# Tuning a nanobody against a HotDog domain

The target was an acyl-CoA thioesterase-like N-terminal HotDog domain-containing protein from Burkholderiales.

Target sequence: MSDSNYFTRMQRGLASAPAVAGLLGGVVRVADLVAGTLESDYIATRAFLNPAGQVQGGMLGAMLDDVTAMLVTATLADGEFCTTLNLNLSFLRPAQAGPLLGRARLERRGRNVCNVVGELRQDGQVVAIATAICMLVRPA

Starting nanobody: QVQLQESGGGLVQAGGSLRLSCAASGSIFSDAFVGWYRQAPGKQREFVAISYLEDPTDAGSVKGRFTISRDNAKNTVYLQMNSLEPEDTAVYYCNVRHNGLEYWGQGTQVTVSA

Computed backbone of the complex, before any changes:
Amino acid sequence: MSDSNYFTRMQRGLASAPAVAGLLGGVVRVADLVAGTLESDYIATRAFLNPAGQVQGGMLGAMLDDVTAMLVTATLADGEFCTTLNLNLSFLRPAQAGPLLGRARLERRGRNVCNVVGELRQDGQVVAIATAICMLVRPA
Amino acid sequence: QVQLQESGGGLVQAGGSLRLSCAASGSIFSDAFVGWYRQAPGKQREFVAISYLEDPTDAGSVKGRFTISRDNAKNTVYLQMNSLEPEDTAVYYCNVRHNGLEYWGQGTQVTVSA
């Protein structure tokens, strides 16, 4: 991991986090680029609830998109970024308003494409999982 | 940077009330997540309550008994705890999240005697 890339500056408070992380309450807990993993905390607010009082699946998807993309971002040099091409979600258990833990693992890093898996946990149980395909964009 | 300091903990009998305060050394932005967590000895830290854009969310185990509030002009977050039970005994921590960063207080002890 570069000592001065965007991810590192964000972690030190020297660069702004993406705006969506603010909405999601996102904070990176651990990044282990040797293992190819990253964990982030999220908070689901009452604004995220469906009529049954459970976190809407799309909002869990936003958290999973964030944690998987953040792992890829942590590996990027300045001027590079990633964009999600596909995010496939499975919802395993209802989630309640409150904290969630996101985990991501890099399955494959090609020249232009990364395959990443993610999961969200609440109260020790997996509530949702994802597979993500991220495209790497580099300066010309 | 935000520094957080909790106060207002102590010993209280079951059925009693306490109000915890969390003073911040910097500005608490209106779009920050503010919250309270607690940790009993030998247990994992658990969520108690959060507030985002003045909308509170609390844990089911404390629903209706604890109320989070904030006074942005005073850079202070509060937790009003009513109908306390011995199971509420824990160190209570203030938490703020803003712009991808997280800040914790040092904690204040609440002890509820039978």
């Amino acid at each position: 991991m570069s000592d001065s890339n965007y991810f590192t500056r964000m972690q030190r408070g020297l660069a702004s986090a993406p705006a969506v992380a603010g909405l999601l309450g996102g904070v990176v807990r651990v990044a282990d680029l040797v293992a190819g993993t990253l964990e982030s905390d999220y908070i689901a607010t009452r604004a995220f609830l469906n009529p049954a009082g459970q976190v809407q699946g799309g909002m869990l998807g936003a958290m999973l998109d964030d944690v998987t993309a953040m792992l890829v971002t942590a590996t990027l040099a300045d001027g590079e970024f990633c964009t999600t091409l596909n995010l496939n979600l499975s919802f395993l258990r209802p989630a309640q308003a409150g904290p969630l833990l996101g985990r991501a693992r890099l399955e494959r890093r090609g020249r232009n494409v990364c395959n990443v898996v993610g999961e969200l946990r609440q109260d020790g149980q997996v509530v949702a999982i994802a597979t993500a395909i991220c495209m790497l964009v580099r300066p010309a | 940077q935000v520094q957080l300091q909790e106060s207002g903990g102590g010993l209280v009998q079951a059925g009693g009330s306490l109000r915890l305060s969390c003073a911040a050394s910097g500005s608490i932005f209106s779009d920050a997540f503010v919250g309270w967590y607690r940790q009993a000895p030998g247990k994992q830290r658990e969520f108690v309550a959060i507030s985002y854009l003045e909308d509170p969310t609390d844990a089911g185990s404390v629903k209706g008994r604890f109320t989070i509030s904030r006074d942005n002009a005073k850079n202070t977050v509060y937790l009003q705890m009513n109908s306390l039970e011995p199971e509420d005994t824990a160190v209570y921590y203030c938490n703020v999240r803003h712009n991808g960063l997280e800040y914790w207080g040092q904690g204040t002890q609440v002890t509820v005697s039978a």

All structures and binding effects described here were computed, and none was measured. Numbering runs sequentially along each chain, without an antibody scheme.

The target site combined helix residues such as Leu23, Leu24 and Arg46, strand residues such as Val27, Asp41 and Ile43, and neighboring loops. The nanobody's CDR1 residue Phe33 lay against target Leu23, Leu24, Gly25, Ile43 and Thr45. CDR2 faced the Thr45 and Arg46 region, while CDR3 stretched from Gly13 to Asp41. Each mutant was built on and compared with the baseline, the best design up to that point.

## Mutant 1

Swapping leucine 101 to tyrosine in CDR3 left predicted binding essentially unchanged. Tyrosine kept leucine's contact with target Gly13 and added hydrogen bonds to the backbone of Met10 and Gly13. However, binder Asn99 lost its hydrogen bond to target Ala17, perhaps cancelling the benefit. Leucine stayed.

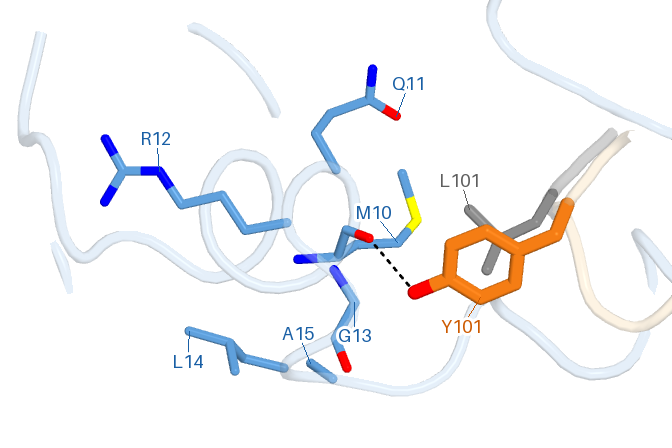
Leucine 101 (gray) to tyrosine (orange), with target residues Met10 through Ala15 in blue. Here and below, any dashes link polar atoms that lie close in one sampled model; the text counts only contacts that most of the models share.

## Mutant 2

Changing threonine 57 to valine in CDR2 brought a predicted gain. Threonine had touched target Ala97, whereas valine also reached Arg46, and binder Ile50 picked up target Pro99. Valine has a methyl in place of threonine's hydroxyl, which probably suited the nonpolar surface of Ala97. This mutant became the baseline.

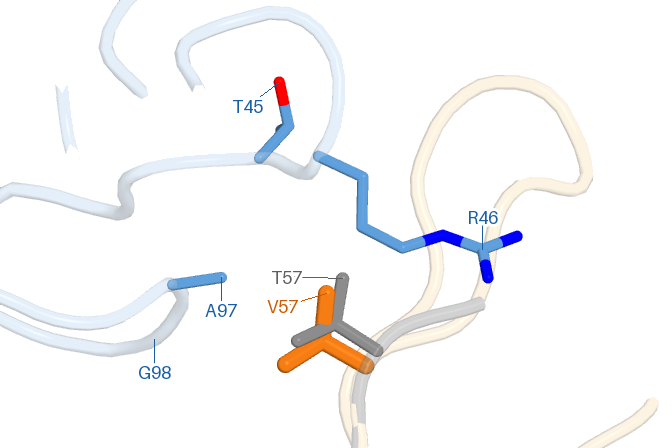
Threonine 57 to valine, near target Arg46 and Ala97.

## Mutant 3

With proline 56 changed to lysine in CDR2, predicted binding improved. Both residues hydrogen-bonded to target Arg46 through their backbone, so the lysine side chain offered no direct explanation. Elsewhere, binder Asp55 gained contact with target Thr45, and Phe33 renewed its contacts with Leu23 and Leu24. Removing proline's rigid ring may have let the loop settle. Lys56 was carried forward.

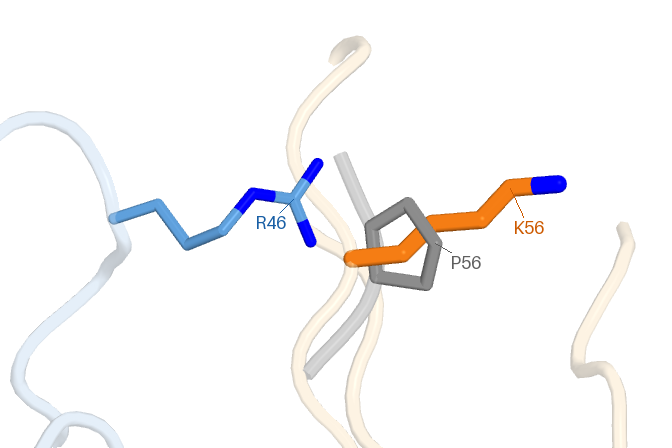
Proline 56 to lysine, beside target Arg46.

## Mutant 4

Three swaps, leucine 53 to glycine and lysine 56 to proline in CDR2 and arginine 97 to phenylalanine in CDR3, caused a large predicted loss. The complex could not be modelled reliably. In the baseline, Leu53 had no lasting target contact, while Arg97 formed a salt bridge with target Asp41, hydrogen-bonded to the Gly25 backbone and touched Val27 and Ile43. Restoring proline undid the previous gain, but no single swap could be blamed for the full loss. All were discarded.

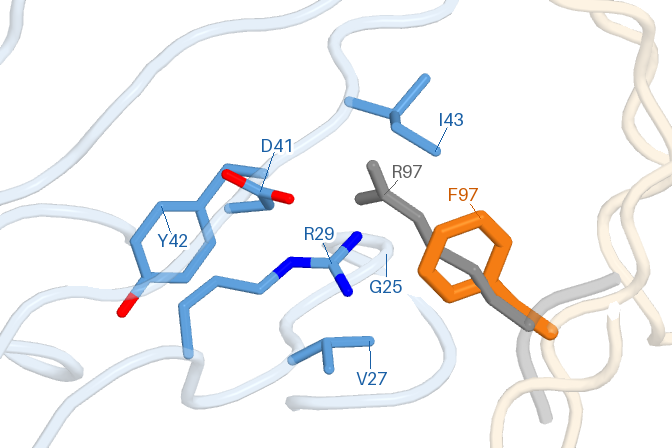
Arginine 97 to phenylalanine, with target Gly25, Val27, Asp41 and Ile43.

## Mutant 5

This mutant combined tyrosine 52 to phenylalanine in CDR2 with asparagine 99 to arginine and leucine 101 to asparagine in CDR3. Predicted binding held about level. Phe52 preserved the contact with target Thr45. Arg99 gave up the hydrogen bond to the Ala17 backbone and only grazed Ala17 and Gly22, while Asn101 left Gly13 and brushed Val27. The old CDR3 contacts therefore seemed dispensable here. The baseline was retained.

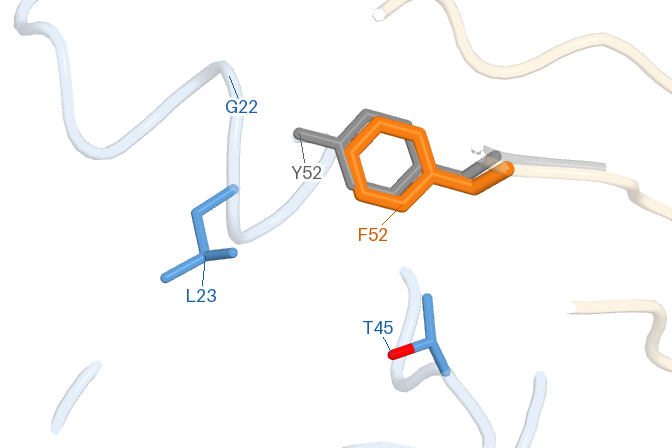
Tyrosine 52 to phenylalanine, near target Gly22, Leu23 and Thr45.

## Mutant 6

Tyrosine 52 to phenylalanine, lysine 56 to isoleucine and histidine 98 to glycine together made little difference to predicted binding. Phe52 touched target Leu23 as well as Thr45, Ile56 kept the backbone hydrogen bond to Arg46, and CDR3 position 98 remained uninvolved. The tolerance for isoleucine suggested that lysine's charge was not what position 56 needed. None of the swaps was kept.

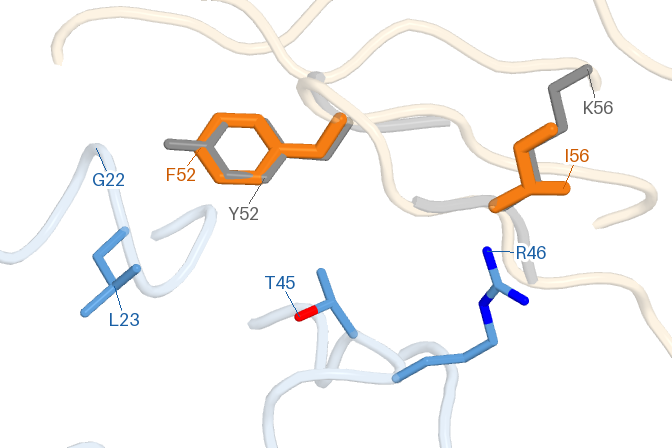
Tyrosine 52 to phenylalanine and lysine 56 to isoleucine, with target Leu23, Thr45 and Arg46.

## Mutant 7

Predicted binding was reduced by the combination of isoleucine 50 to phenylalanine and tyrosine 52 to tryptophan in CDR2 with asparagine 99 to lysine. Phe50 held target Ile43 but lost Pro99, Trp52 traded Thr45 for Leu23, and Lys99 merely skimmed Ala17 where asparagine had hydrogen-bonded. The larger rings may have fitted poorly, although the effects could not be separated. The baseline stood.

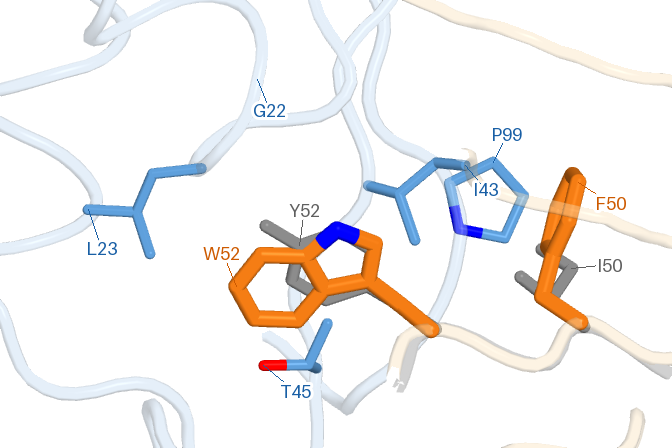
Isoleucine 50 to phenylalanine and tyrosine 52 to tryptophan, with target Leu23, Ile43, Thr45 and Pro99.

## Mutant 8

Swapping glutamate 102 to arginine in CDR3 gave no clear predicted gain or loss. Glutamate had paired with target Arg29 while lying close to the like-charged Asp41. Arginine reversed this, pairing with Asp41 while lying close to Arg29, and it still touched Val27. Binder Arg97 meanwhile lost its own bridge to Asp41 and moved clear of Arg29. The electrostatic changes apparently balanced, and glutamate stayed.

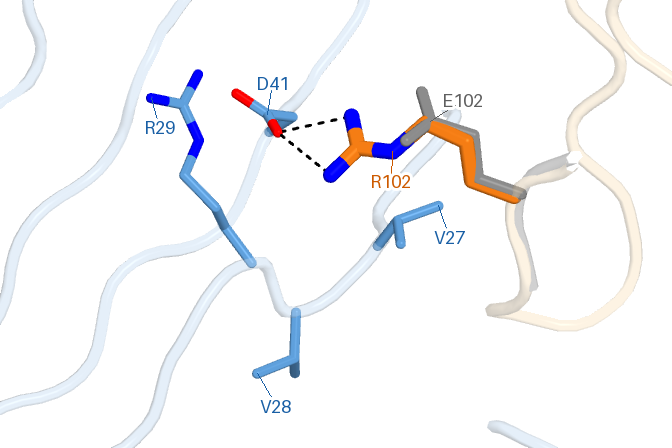
Glutamate 102 to arginine, near target Val27, Arg29 and Asp41.

## Mutant 9

After a swap of arginine 97 to isoleucine, predicted binding was about the same. Isoleucine retained only the contact with target Val27, giving up Ile43, the Gly25 hydrogen bond and the Asp41 salt bridge. It also removed a positive charge near target Arg29, which may have compensated. The swap was not adopted.

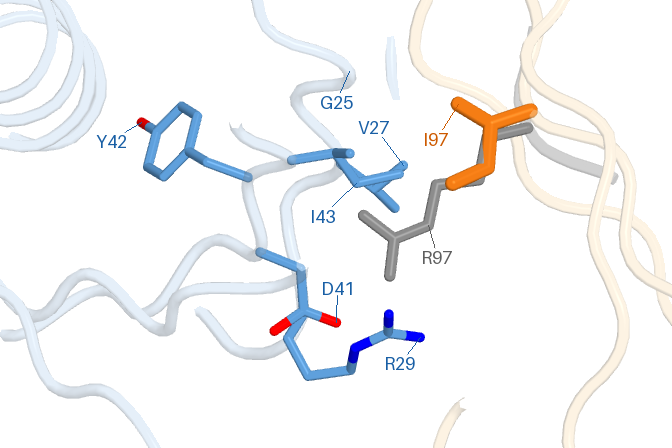
Arginine 97 to isoleucine, with target Gly25, Val27, Arg29 and Asp41.

## Mutant 10

Changing glutamate 54 to aspartate in CDR2 was roughly neutral for predicted binding. Glutamate had only just reached target Arg46, and the shorter aspartate made no lasting contact, so there was probably little to lose. The baseline remained.

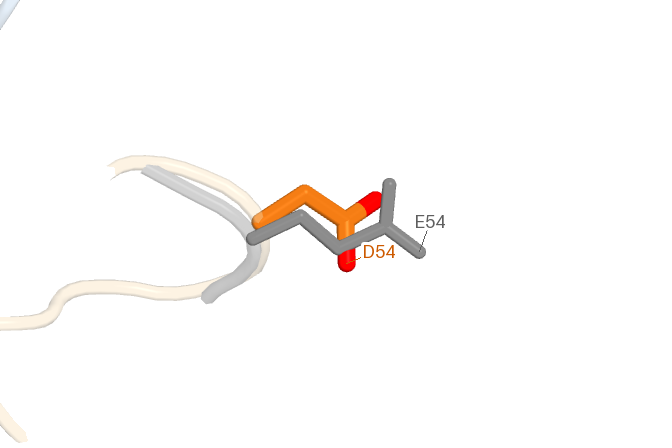
Glutamate 54 to aspartate, with no target residue close enough to draw.

## Mutant 11

Histidine 98 to tyrosine left predicted binding much as it was. Neither side chain engaged the target consistently. Binder Asn99 gained contact with target Ser16 and Ile50 lost Pro99, with no evident net effect. Histidine was retained.

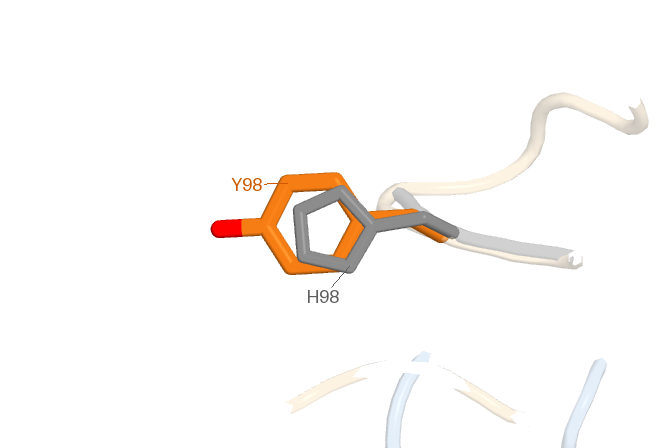
Histidine 98 to tyrosine, with no target residue near enough to be shown.

## Mutant 12

Swapping aspartate 55 to tyrosine in CDR2 produced a large predicted loss. No trustworthy binding arrangement emerged. Aspartate had nestled against target Thr45 and Arg46, hydrogen-bonded to the backbone of Arg46 and Ala47, and formed a salt bridge with Arg46. A compact carboxylate suits exposed backbone NH groups beside a positive charge, and a bulky neutral ring probably could not take its place. Asp55 stayed.

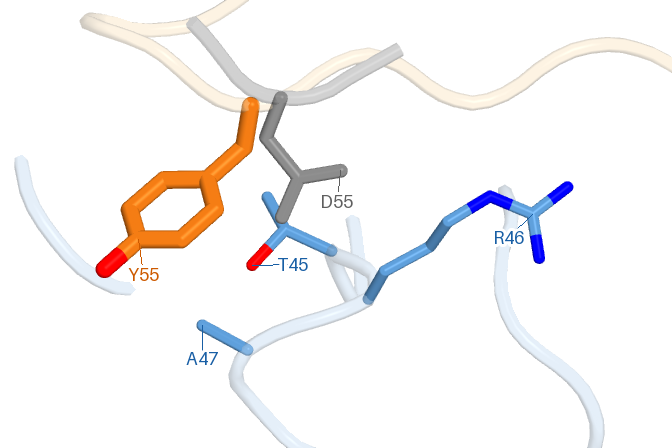
Aspartate 55 to tyrosine, beside target Thr45, Arg46 and Ala47.

## Mutant 13

Isoleucine 50 to leucine reduced predicted binding. Leucine still touched target Ile43 but no longer Pro99. That alone was an incomplete explanation, since mutant 11 lost the same contact without penalty. The two side chains are isomers, so the position of isoleucine's branch may have mattered for fit. The swap was rejected.

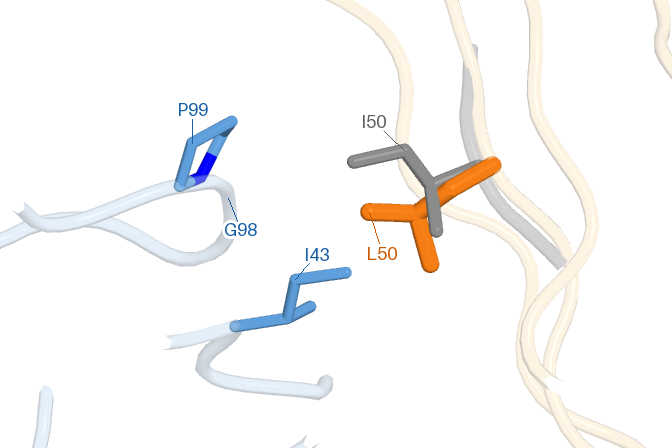
Isoleucine 50 to leucine, near target Ile43, Gly98 and Pro99.

## Mutant 14

Combining leucine 53 to tyrosine, arginine 97 to isoleucine and glutamate 102 to arginine yielded a predicted gain. Tyr53, like leucine, stayed off the target. Ile97 and Arg102 both rested against target Val27, and Arg102 took over the Asp41 salt bridge, with neither position now placing a like charge near Arg29 or Asp41. Binder Leu101 gained target Gln11, while Ile50 lost Pro99 and Lys56 lost its hydrogen bond to Arg46.

The two CDR3 swaps had each been neutral alone and may have worked together by preserving the bridge while relieving repulsion. Tyr53 was never tested alone, however, so it could also have contributed. All three entered the baseline.

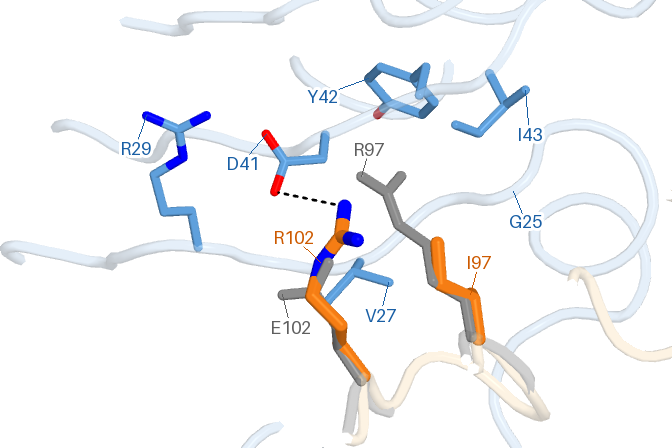
Arginine 97 to isoleucine and glutamate 102 to arginine, with target Val27, Arg29 and Asp41.

## Mutant 15

Valine 57 to tyrosine, asparagine 99 to lysine and leucine 101 to aspartate together led to a predicted loss. The nanobody shifted on the target. Tyr57 extended beyond target Ala97 to Ile43 and Gly98, Lys99 exchanged Ser16 and Ala17 for a backbone hydrogen bond with Gly22, and Asp101 left Gln11 to hydrogen-bond with Ser16. New framework contacts appeared, but binder Asp55 lost its hold on target Thr45, and Tyr52 lost a hydrogen bond to Gly22. Disturbing CDR2 plausibly outweighed the additions, though the responsible swap was unclear. The baseline was kept.

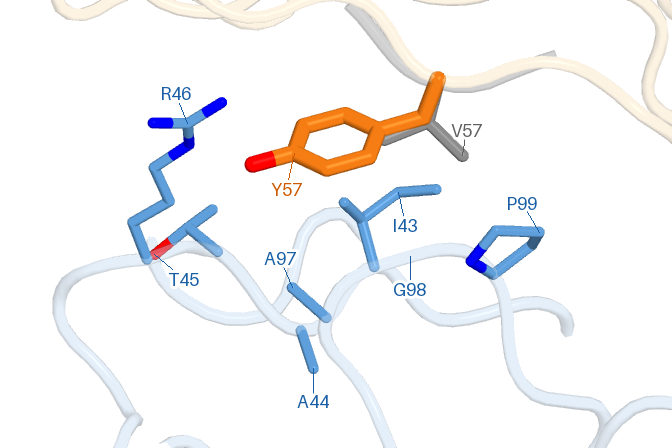
Valine 57 to tyrosine, with the old binder laid onto the new pose near target Ile43, Ala97 and Gly98.

## The final design

Mutant 14 was the best overall, carrying Tyr53, Lys56, Val57, Ile97 and Arg102. It had a confidently modelled interface and a large predicted gain over the start.

Final nanobody: QVQLQESGGGLVQAGGSLRLSCAASGSIFSDAFVGWYRQAPGKQREFVAISYYEDKVDAGSVKGRFTISRDNAKNTVYLQMNSLEPEDTAVYYCNVIHNGLRYWGQGTQVTVSA

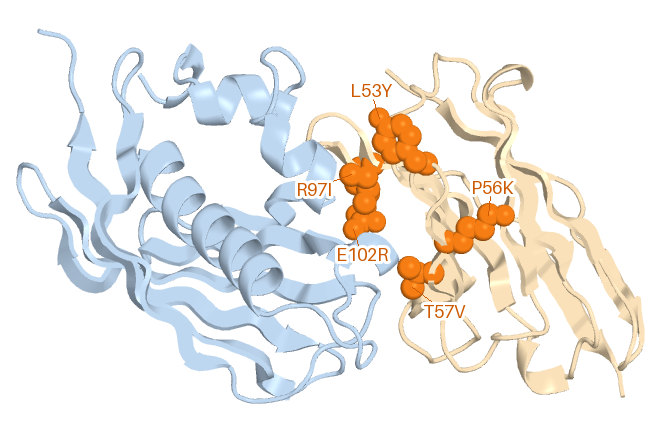
The final complex, with the target in pale blue, the binder in pale orange and the side chains that differ from the start as orange spheres.

## What this target wants

The predictions favored a small acidic residue at binder position 55, hydrogen-bonding to target Thr45 and the backbone of Arg46 and Ala47. Around it, they favored isoleucine at 50 against target Ile43, tyrosine or phenylalanine at 52 against Thr45, valine at 57 against Ala97, and a residue other than proline at 56. Binder Phe33 covered the patch around target Leu23 and Leu24, and framework Phe47 met Pro99, though neither was varied.

In CDR3, the favored arrangement, reached alongside Tyr53, placed isoleucine at 97 against target Val27 and arginine at 102 paired with Asp41. Binder positions 54, 98 and 101 tolerated single swaps without benefit. The predictions argued against a bulky ring at 55 and even a subtle change of shape at 50 and, less certainly, against larger rings at 52 and 57.